# Substitutions in a minibinder against a Rhodomicrobium FeoC domain protein

The target is the transcriptional regulator HTH-type FeoC domain-containing protein from Rhodomicrobium, or one domain of it: MITLSELGRYLENRGQATLSEMSIHFGSSRDAVRGALDLMVSKGRVRKLPVSQAPCGCGCSASCECVEVFEWVGPKSGPTH

The starting design is a 93-residue minibinder: SRRAIIAAFLSEVHDALPIALRNLEKEPKLTERTVARALIRDLRQIAREFSERYPGFSEKEALEMTRRFLERQLRLGKYSKRDEEVIRLVLNN

Here is the predicted structure of the unmutated complex.
């Protein structure tokens, strides 16, 4: 089960985490975790890193799940230039 | 300013509610009581963090603002029966 503070603290401590890691940690479905993270992204607290496919050692991936990685970016104490 | 702090706090509360309620939608086996307990803990954490960060902003005031926000959400009538039960359980705690 996911709450705003627990998800934010988890990511803040880790810096980055995959959707699957968070799903396992919170014991929640990927859809529940993604929904919460999308809200946090829209608020500028988290950013979704560019889609990173599983390494395709043979030039394609038959089991290629998009590895969705989210990164903690807030709260920011100062503006970026 | 105090007004900016209040706005930031209420923005956190506004975000915390739908995140907690989505658990019922995505994890149907969860009970309203279980989700309400988690939401209570989350809202108290937010209130505590704000009161610690901003000396003129007490946890008691934060929780009172949270209560008023939740009462307003019930009046809007935009929530499912299960979501409303969660909100009522939080308000009764």
């Amino acid at each position: 089960m996911i709450t705003l503070s627990e998800l934010g603290r988890y990511l803040e401590n880790r810096g980055q985490a995959t959707l699957s890691e968070m799903s396992i940690h919170f014991g929640s479905s990927r859809d529940a975790v993604r929904g919460a993270l999308d809200l946090m992204v829209s608020k500028g607290r988290v950013r979704k890193l560019p889609v990173s496919q599983a390494p395709c050692g043979c030039g394609c991936s038959a089991s290629c799940e998009c590895v969705e990685v989210f990164e903690w970016v807030g709260p920011k104490s100062g503006p970026t230039h | 300013s105090r007004r900016a702090i209040i706005a930031a706090f209420l923005s956190e509360v506004h975000d915390a509610l739908p995140i907690a309620l989505r658990n019922l939608e995505k994890e149907p086996k969860l009970t309203e009581r279980t989700v309400a307990r988690a939401l209570i803990r989350d809202l108290r954490q937010i209130a505590r963090e704000f009161s610690e960060r901003y000396p003129g902003f007490s946890e008691k005031e934060a929780l009172e603002m949270t209560r008023r926000f939740l009462e307003r959400q019930l009046r809007l009538g935009k929530y499912s029966k299960r979501d409303e039960e969660v909100i009522r359980l939080v308000l009764n705690n």

The target's site spans its N-terminal residues from Met1, a loop at Ser28 and Ser29, a helical surface from Asp31 to Lys43, and nearby Arg45. The binder meets it with its first two helices and the loop between them. Every structure and binding effect described here is computed, not measured.

## Step 1: N23L + I46Y

Introducing N23L + I46Y is predicted to lower binding sharply. Binder Asn23 rests against target Met1 and hydrogen-bonds to the Ile2 backbone, while binder Ile46 only grazes target Leu4 and Ser5. The variant cannot be placed reliably. Leucine's inability to make that bond or tyrosine's bulk could be responsible, and neither is kept.

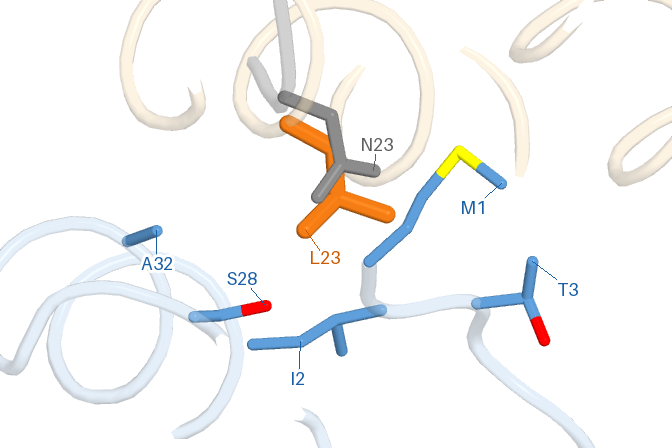
N23L overlaid on the earlier pose near target Met1 and Ile2, with the old side chain gray, the new one orange and target residues blue. The close-ups each come from a single predicted structure, whose polar contacts are dashed; only those that persist from model to model count as bonds in the text.

## Step 2: E12A + R22Y

E12A + R22Y is a predicted regression from the best design so far. Binder Glu12 forms a salt bridge with target Arg45, which alanine hardly reaches. Binder Tyr22 lies against target Gly35 and Ala36 but lacks arginine's hydrogen bond to the Gly35 backbone, and binder Val35 loses target Met1. Leaving position 12 with almost no contact is a plausible cause, though the pair does not isolate it.

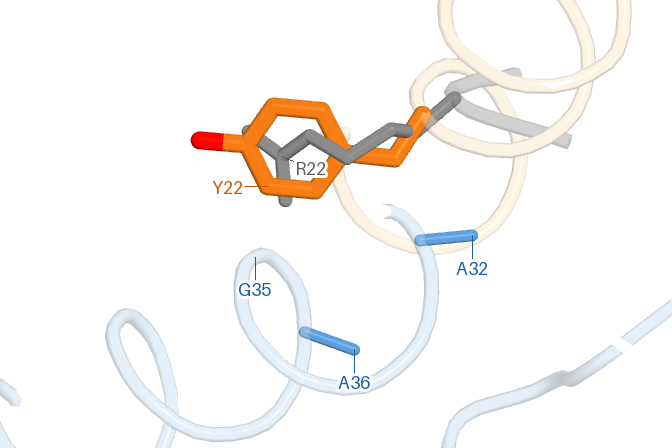
R22Y beside target Ala32, Gly35 and Ala36.

## Step 3: D15R

Computationally, the binder carrying D15R binds far less favorably than the best design so far. Binder Asp15 pairs with target Lys43, and the variant has no dependable pose. Arginine would put a positive charge near target Lys43 and Arg45, so repulsion is a likely reason.

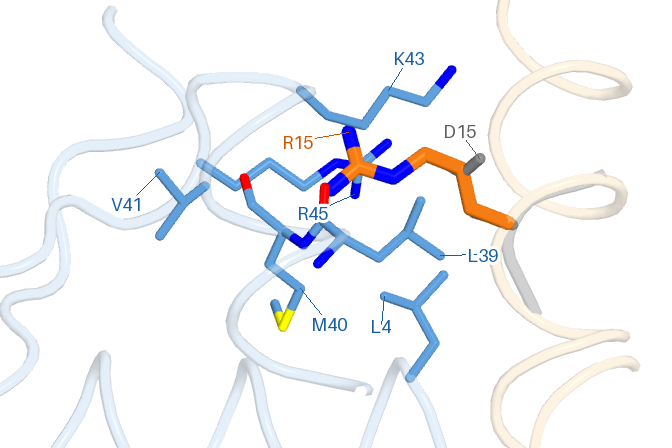
D15R overlaid on the earlier pose near target Leu39, Lys43 and Arg45.

## Step 4: R22F

Taken on its own, R22F appears binding-neutral in the prediction and is not kept. The binder trades its hydrogen bond to the target's Gly35 backbone for a ring against Gly35 and Ala36. That bond therefore seems replaceable, and the tolerance of a ring points toward E12A as the costlier substitution in step 2.

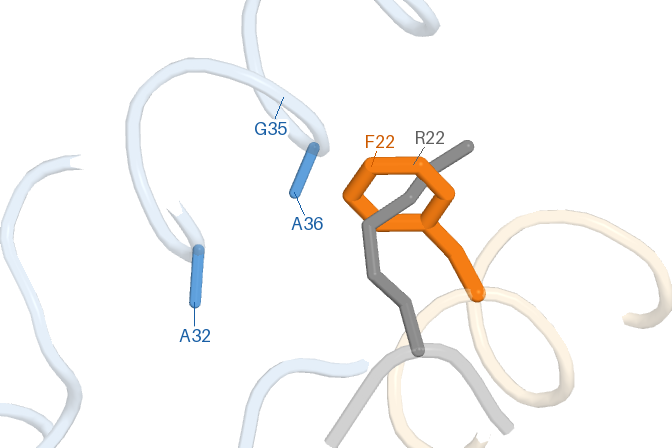
R22F beside target Ala32, Gly35 and Ala36.

## Step 5: K26Y

In the K26Y variant, the binder's predicted hold on the target is stronger. Binder Lys26 lies against target Asp31 and Ala32, and tyrosine keeps both while reaching Gly35. A flat ring may suit the shallow surface left by alanine and glycine. Binder Asp15 also gains contact with target Arg45, and binder Ile19 with target Met40. K26Y is carried forward.

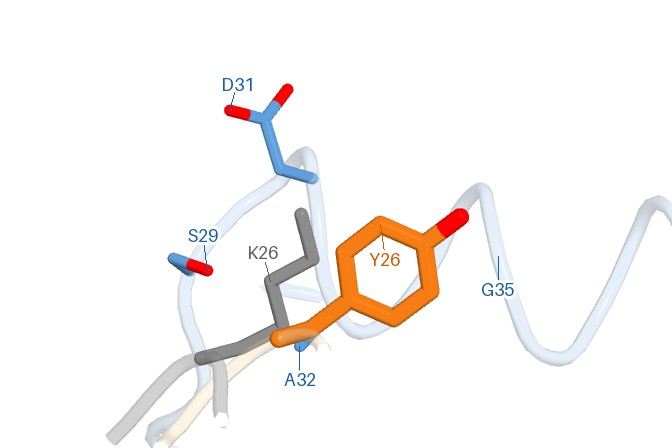
K26Y beside target Asp31, Ala32 and Gly35.

## Step 6: R37E

When R37E enters the best design so far, modelled binding is essentially unchanged. Neither side chain at binder position 37 touches the target consistently, which probably explains why the charge reversal matters so little. Binder Ile19 picks up target Ile2, but the substitution is not kept.

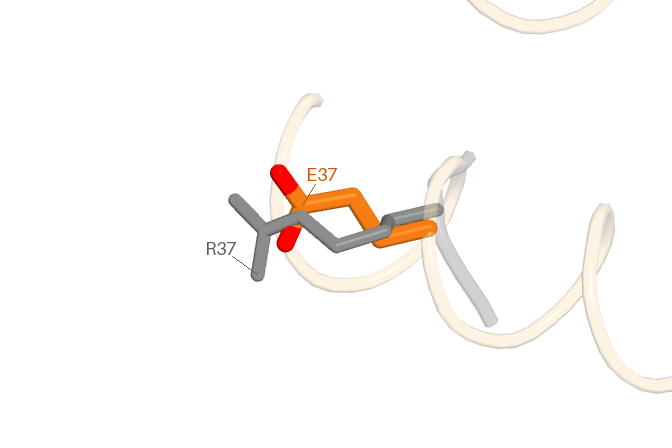
R37E, with no target residue near enough to show.

## Step 7: T34A + D42Y

Introducing T34A + D42Y is expected to lower binding greatly. Binder Thr34 touches target Met1, while binder Asp42 sits against target Thr3 and hydrogen-bonds to both the backbone and side chain of Ser5. No reliable pose emerges for the variant. A compact carboxylate suits the exposed backbone amides at a helix start, and tyrosine probably cannot stand in for it, although T34A may contribute.

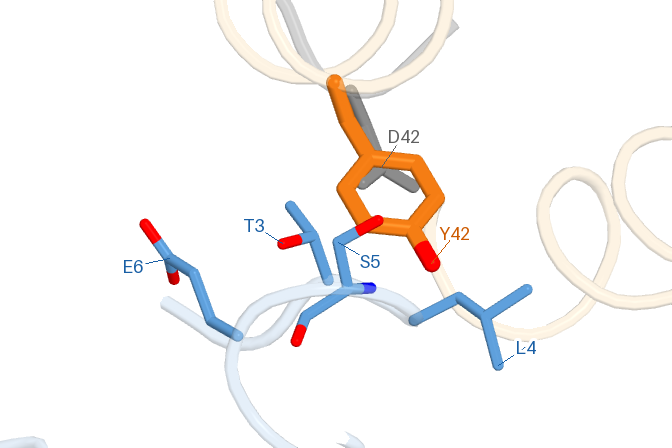
D42Y overlaid on the earlier pose near target Thr3, Leu4, Ser5 and Glu6.

## Step 8: S11D

S11D brings no appreciable predicted change from the best design so far and is set aside. A backbone hydrogen bond from binder Ser11 to target Arg45 gives way to a salt bridge. Binder Ile19 gains target Ile2 and Ala36 but loses Met40, and binder Tyr26 loses target Gly35. These exchanges may roughly cancel.

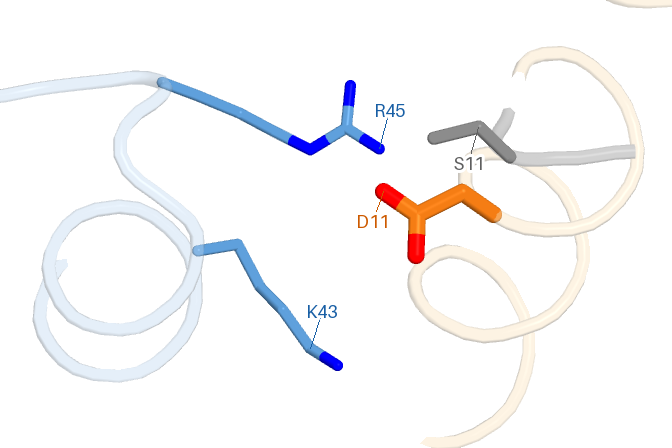
S11D beside target Lys43 and Arg45.

## Step 9: R22I + G56E

Computationally, the binder carrying R22I + G56E binds more favorably than the best design so far. Binder Ile22 gives up arginine's hydrogen bond, keeps target Gly35 and Leu39, and adds Ala32 and Ala36. Binder Glu27 and Asp42 gain hydrogen bonds to the target backbone at Ser29 and Leu4, respectively, while binder Tyr26 loses target Gly35.

Binder position 56 makes no lasting contact before or after, so isoleucine's fit to this nonpolar patch is the likelier explanation, though untested alone. Both substitutions are carried forward.

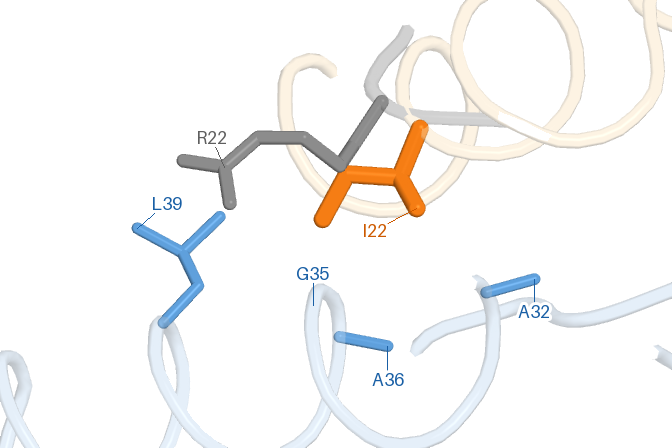
R22I beside target Ala32, Gly35, Ala36 and Leu39.

## Step 10: D15L + I19T

In the D15L + I19T variant, the binder's modelled hold is about the same. Binder Leu15 loses aspartate's salt bridges with target Lys43 and Arg45, but still touches both and adds Leu4 and Leu39. The smaller binder Thr19 keeps target Thr3 and Leu4 while losing Leu39 and Met40. Leucine's nonpolar contacts may offset the losses. Neither substitution is kept.

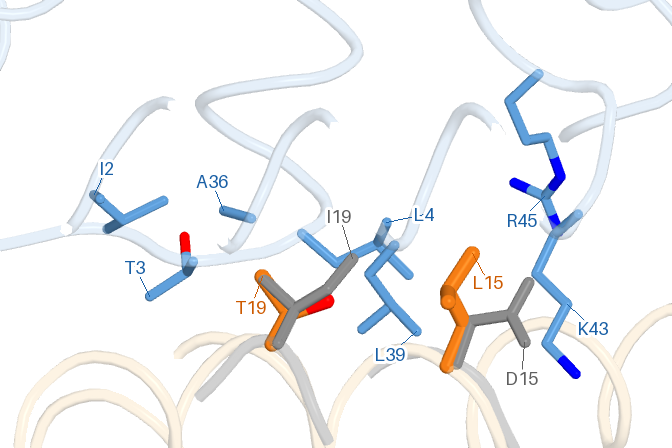
D15L + I19T beside target Thr3, Leu4, Leu39, Lys43 and Arg45.

## Step 11: E27Y + D42A

When E27Y + D42A enters the best design so far, predicted binding is severely weakened. Binder Glu27 hydrogen-bonds to target Ser29, and binder Asp42 to target Leu4 and Ser5. With both carboxylates gone, the pose is uncertain. This second large loss involving binder Asp42 suggests that it is an anchor, but it changes with a partner both times.

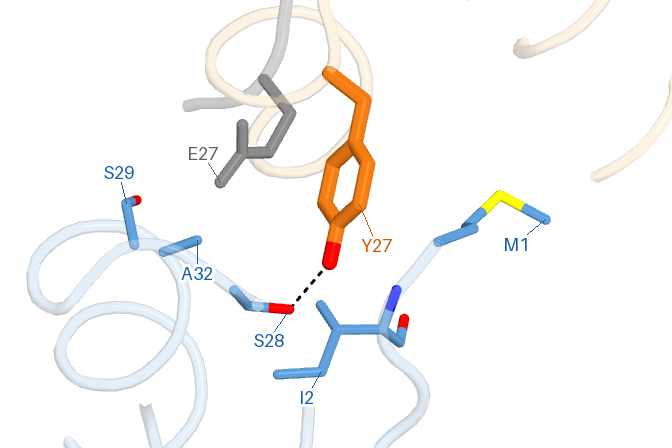
E27Y overlaid on the earlier pose near target Ser28, Ser29 and Ala32.

## Step 12: E12Y + Y26A

Taken together, E12Y + Y26A appears binding-neutral in the prediction and is not kept. Binder Tyr12 replaces the salt bridge to target Arg45 with packing against Leu4, Arg45 and Pro79. Binder Ala26 retains target Ala32 but loses Asp31. Binder Ser11, Asp15 and Ile19 also gain contacts, so gains along the first helix may balance the lost ring.

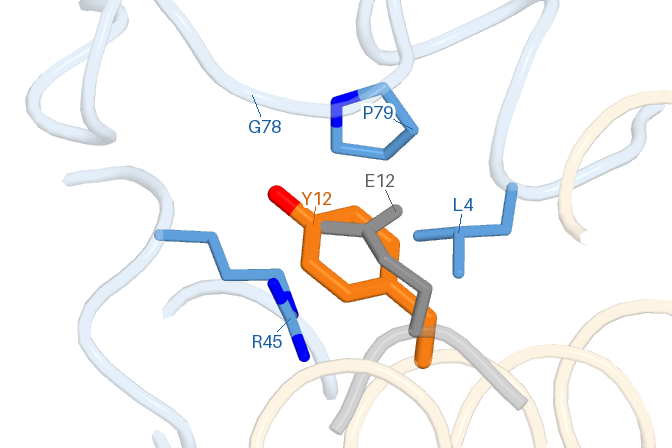
E12Y beside target Leu4, Arg45 and Pro79.

## Step 13: S11D + L30I

Introducing S11D + L30I is predicted to leave binding about level, and the pair is dropped. Binder Asp11 keeps the backbone hydrogen bond to target Arg45 and adds a salt bridge, while binder Ile30 touches target Met1 as leucine does. Target Arg9 gains a hydrogen bond from binder Gln45 but loses its salt bridge with binder Glu49. Again, an extra acid at position 11 shows no net benefit.

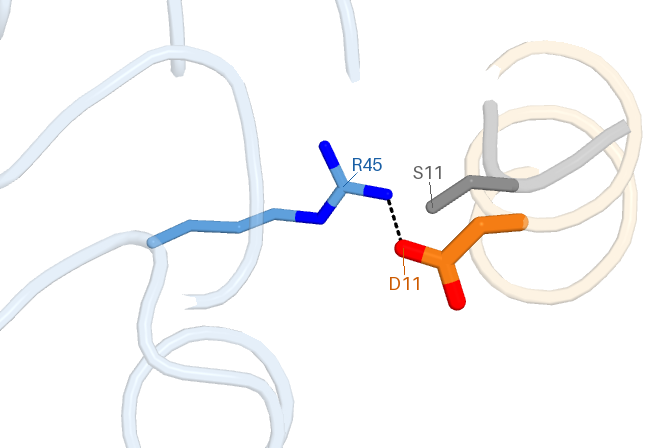
S11D beside target Arg45.

## Step 14: S11Q + I22M

S11Q + I22M is a computed regression from the best design so far. Binder Gln11 loses the backbone hydrogen bond to target Arg45 and only brushes it and Lys43. Binder Met22 keeps target Gly35, Ala36 and Leu39 but loses Ala32. The lost bond, a looser fit of flexible methionine, or both could be responsible.

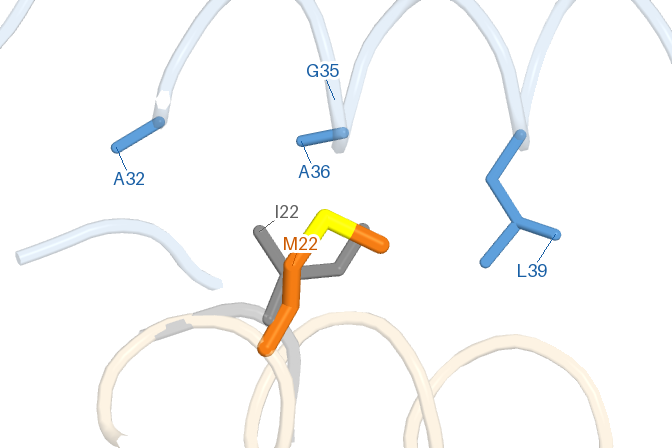
I22M beside target Ala32, Gly35, Ala36 and Leu39.

## Step 15: N23L + A38M

Computationally, the binder carrying N23L + A38M binds much less favorably than the best design so far. Binder Leu23 touches target Ile2 but loses asparagine's hydrogen bond to that backbone and its contact with Met1. Binder Met38, like alanine, touches target Met1, and new contacts elsewhere do not compensate. Together with step 1, this implicates the lost hydrogen bond, although N23L is never tested alone.

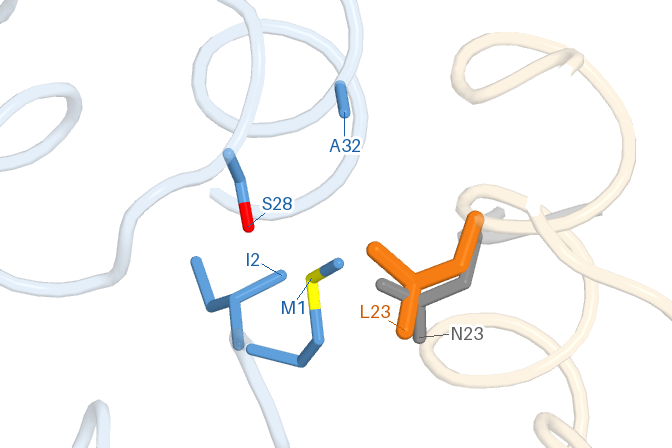
N23L beside target Met1, Ile2, Ser28 and Ala32.

## Step 16: P18I + R48K

Taken together, P18I + R48K appears to favor binding in the prediction. Binder position 18 touches target Leu39 before and after, and position 48 has no persistent contact in either form. Binder Ser11 gains a hydrogen bond to target Lys43. Binder Asp15 gains target Leu39 but loses its Arg45 salt bridge, binder Ile19 trades target Met40 for Ala36, and binder Ile22 loses that alanine.

These mixed changes do not clearly explain the gain, though removing a proline may steady the first helix. Both substitutions are carried forward.

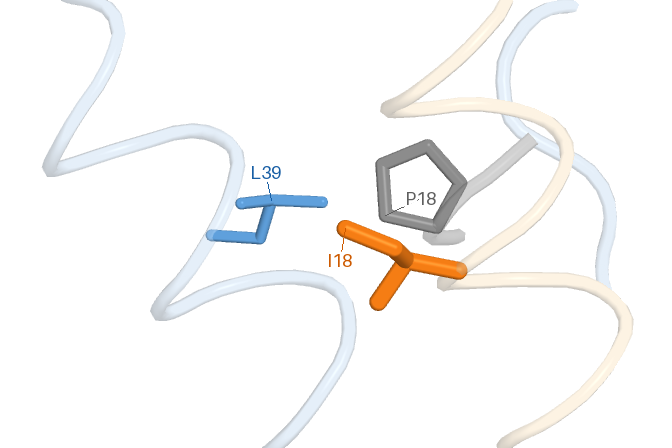
P18I beside target Leu39.

## Final design: P18I + R22I + K26Y + R48K + G56E

The overall best design comes from step 16 and is predicted to bind far better than the start, with a confidently modelled interface: SRRAIIAAFLSEVHDALIIALINLEYEPKLTERTVARALIRDLRQIAKEFSERYPEFSEKEALEMTRRFLERQLRLGKYSKRDEEVIRLVLNN

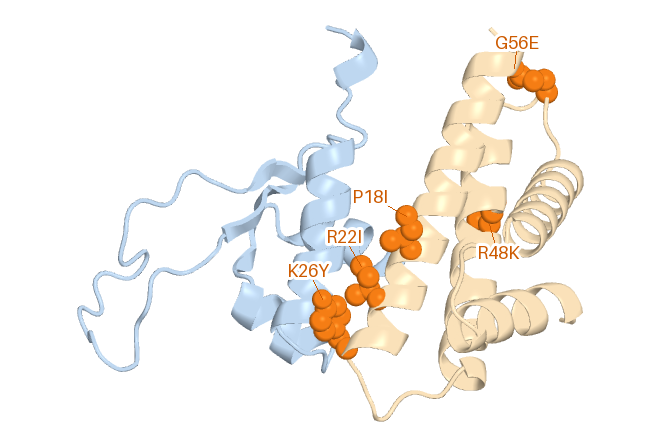
The final complex, with the target pale blue, the binder pale orange and side chains that differ from the start as orange spheres.

## What this target wants from a binder

The predictions favor polar side chains that hydrogen-bond to the target's backbone: binder Asn23 to target Ile2, binder Asp42 to target Leu4 and Ser5, and binder Glu27 to target Ser29. Every variant replacing one of them fares far worse, though always with a second substitution. Nearby, binder Leu30, Val35 and Ala38 give target Met1 a nonpolar surface.

Along the target helix from Asp31 to Leu39, the predictions favor nonpolar and aromatic coverage by the binder's Ile18, Ile19, Ile22 and Tyr26. Only Tyr26 shows its benefit in isolation. Near target Lys43 and Arg45, binder positions 12 and 15 suit acids, with large nonpolar or aromatic replacements tolerated in the pairs tried.

The predictions argue against a positive charge at binder position 15, against removing the polar anchors and, less certainly, against shrinking position 12. They show no gain from an extra acid at binder position 11 or from reversing the charge at position 37, away from the interface.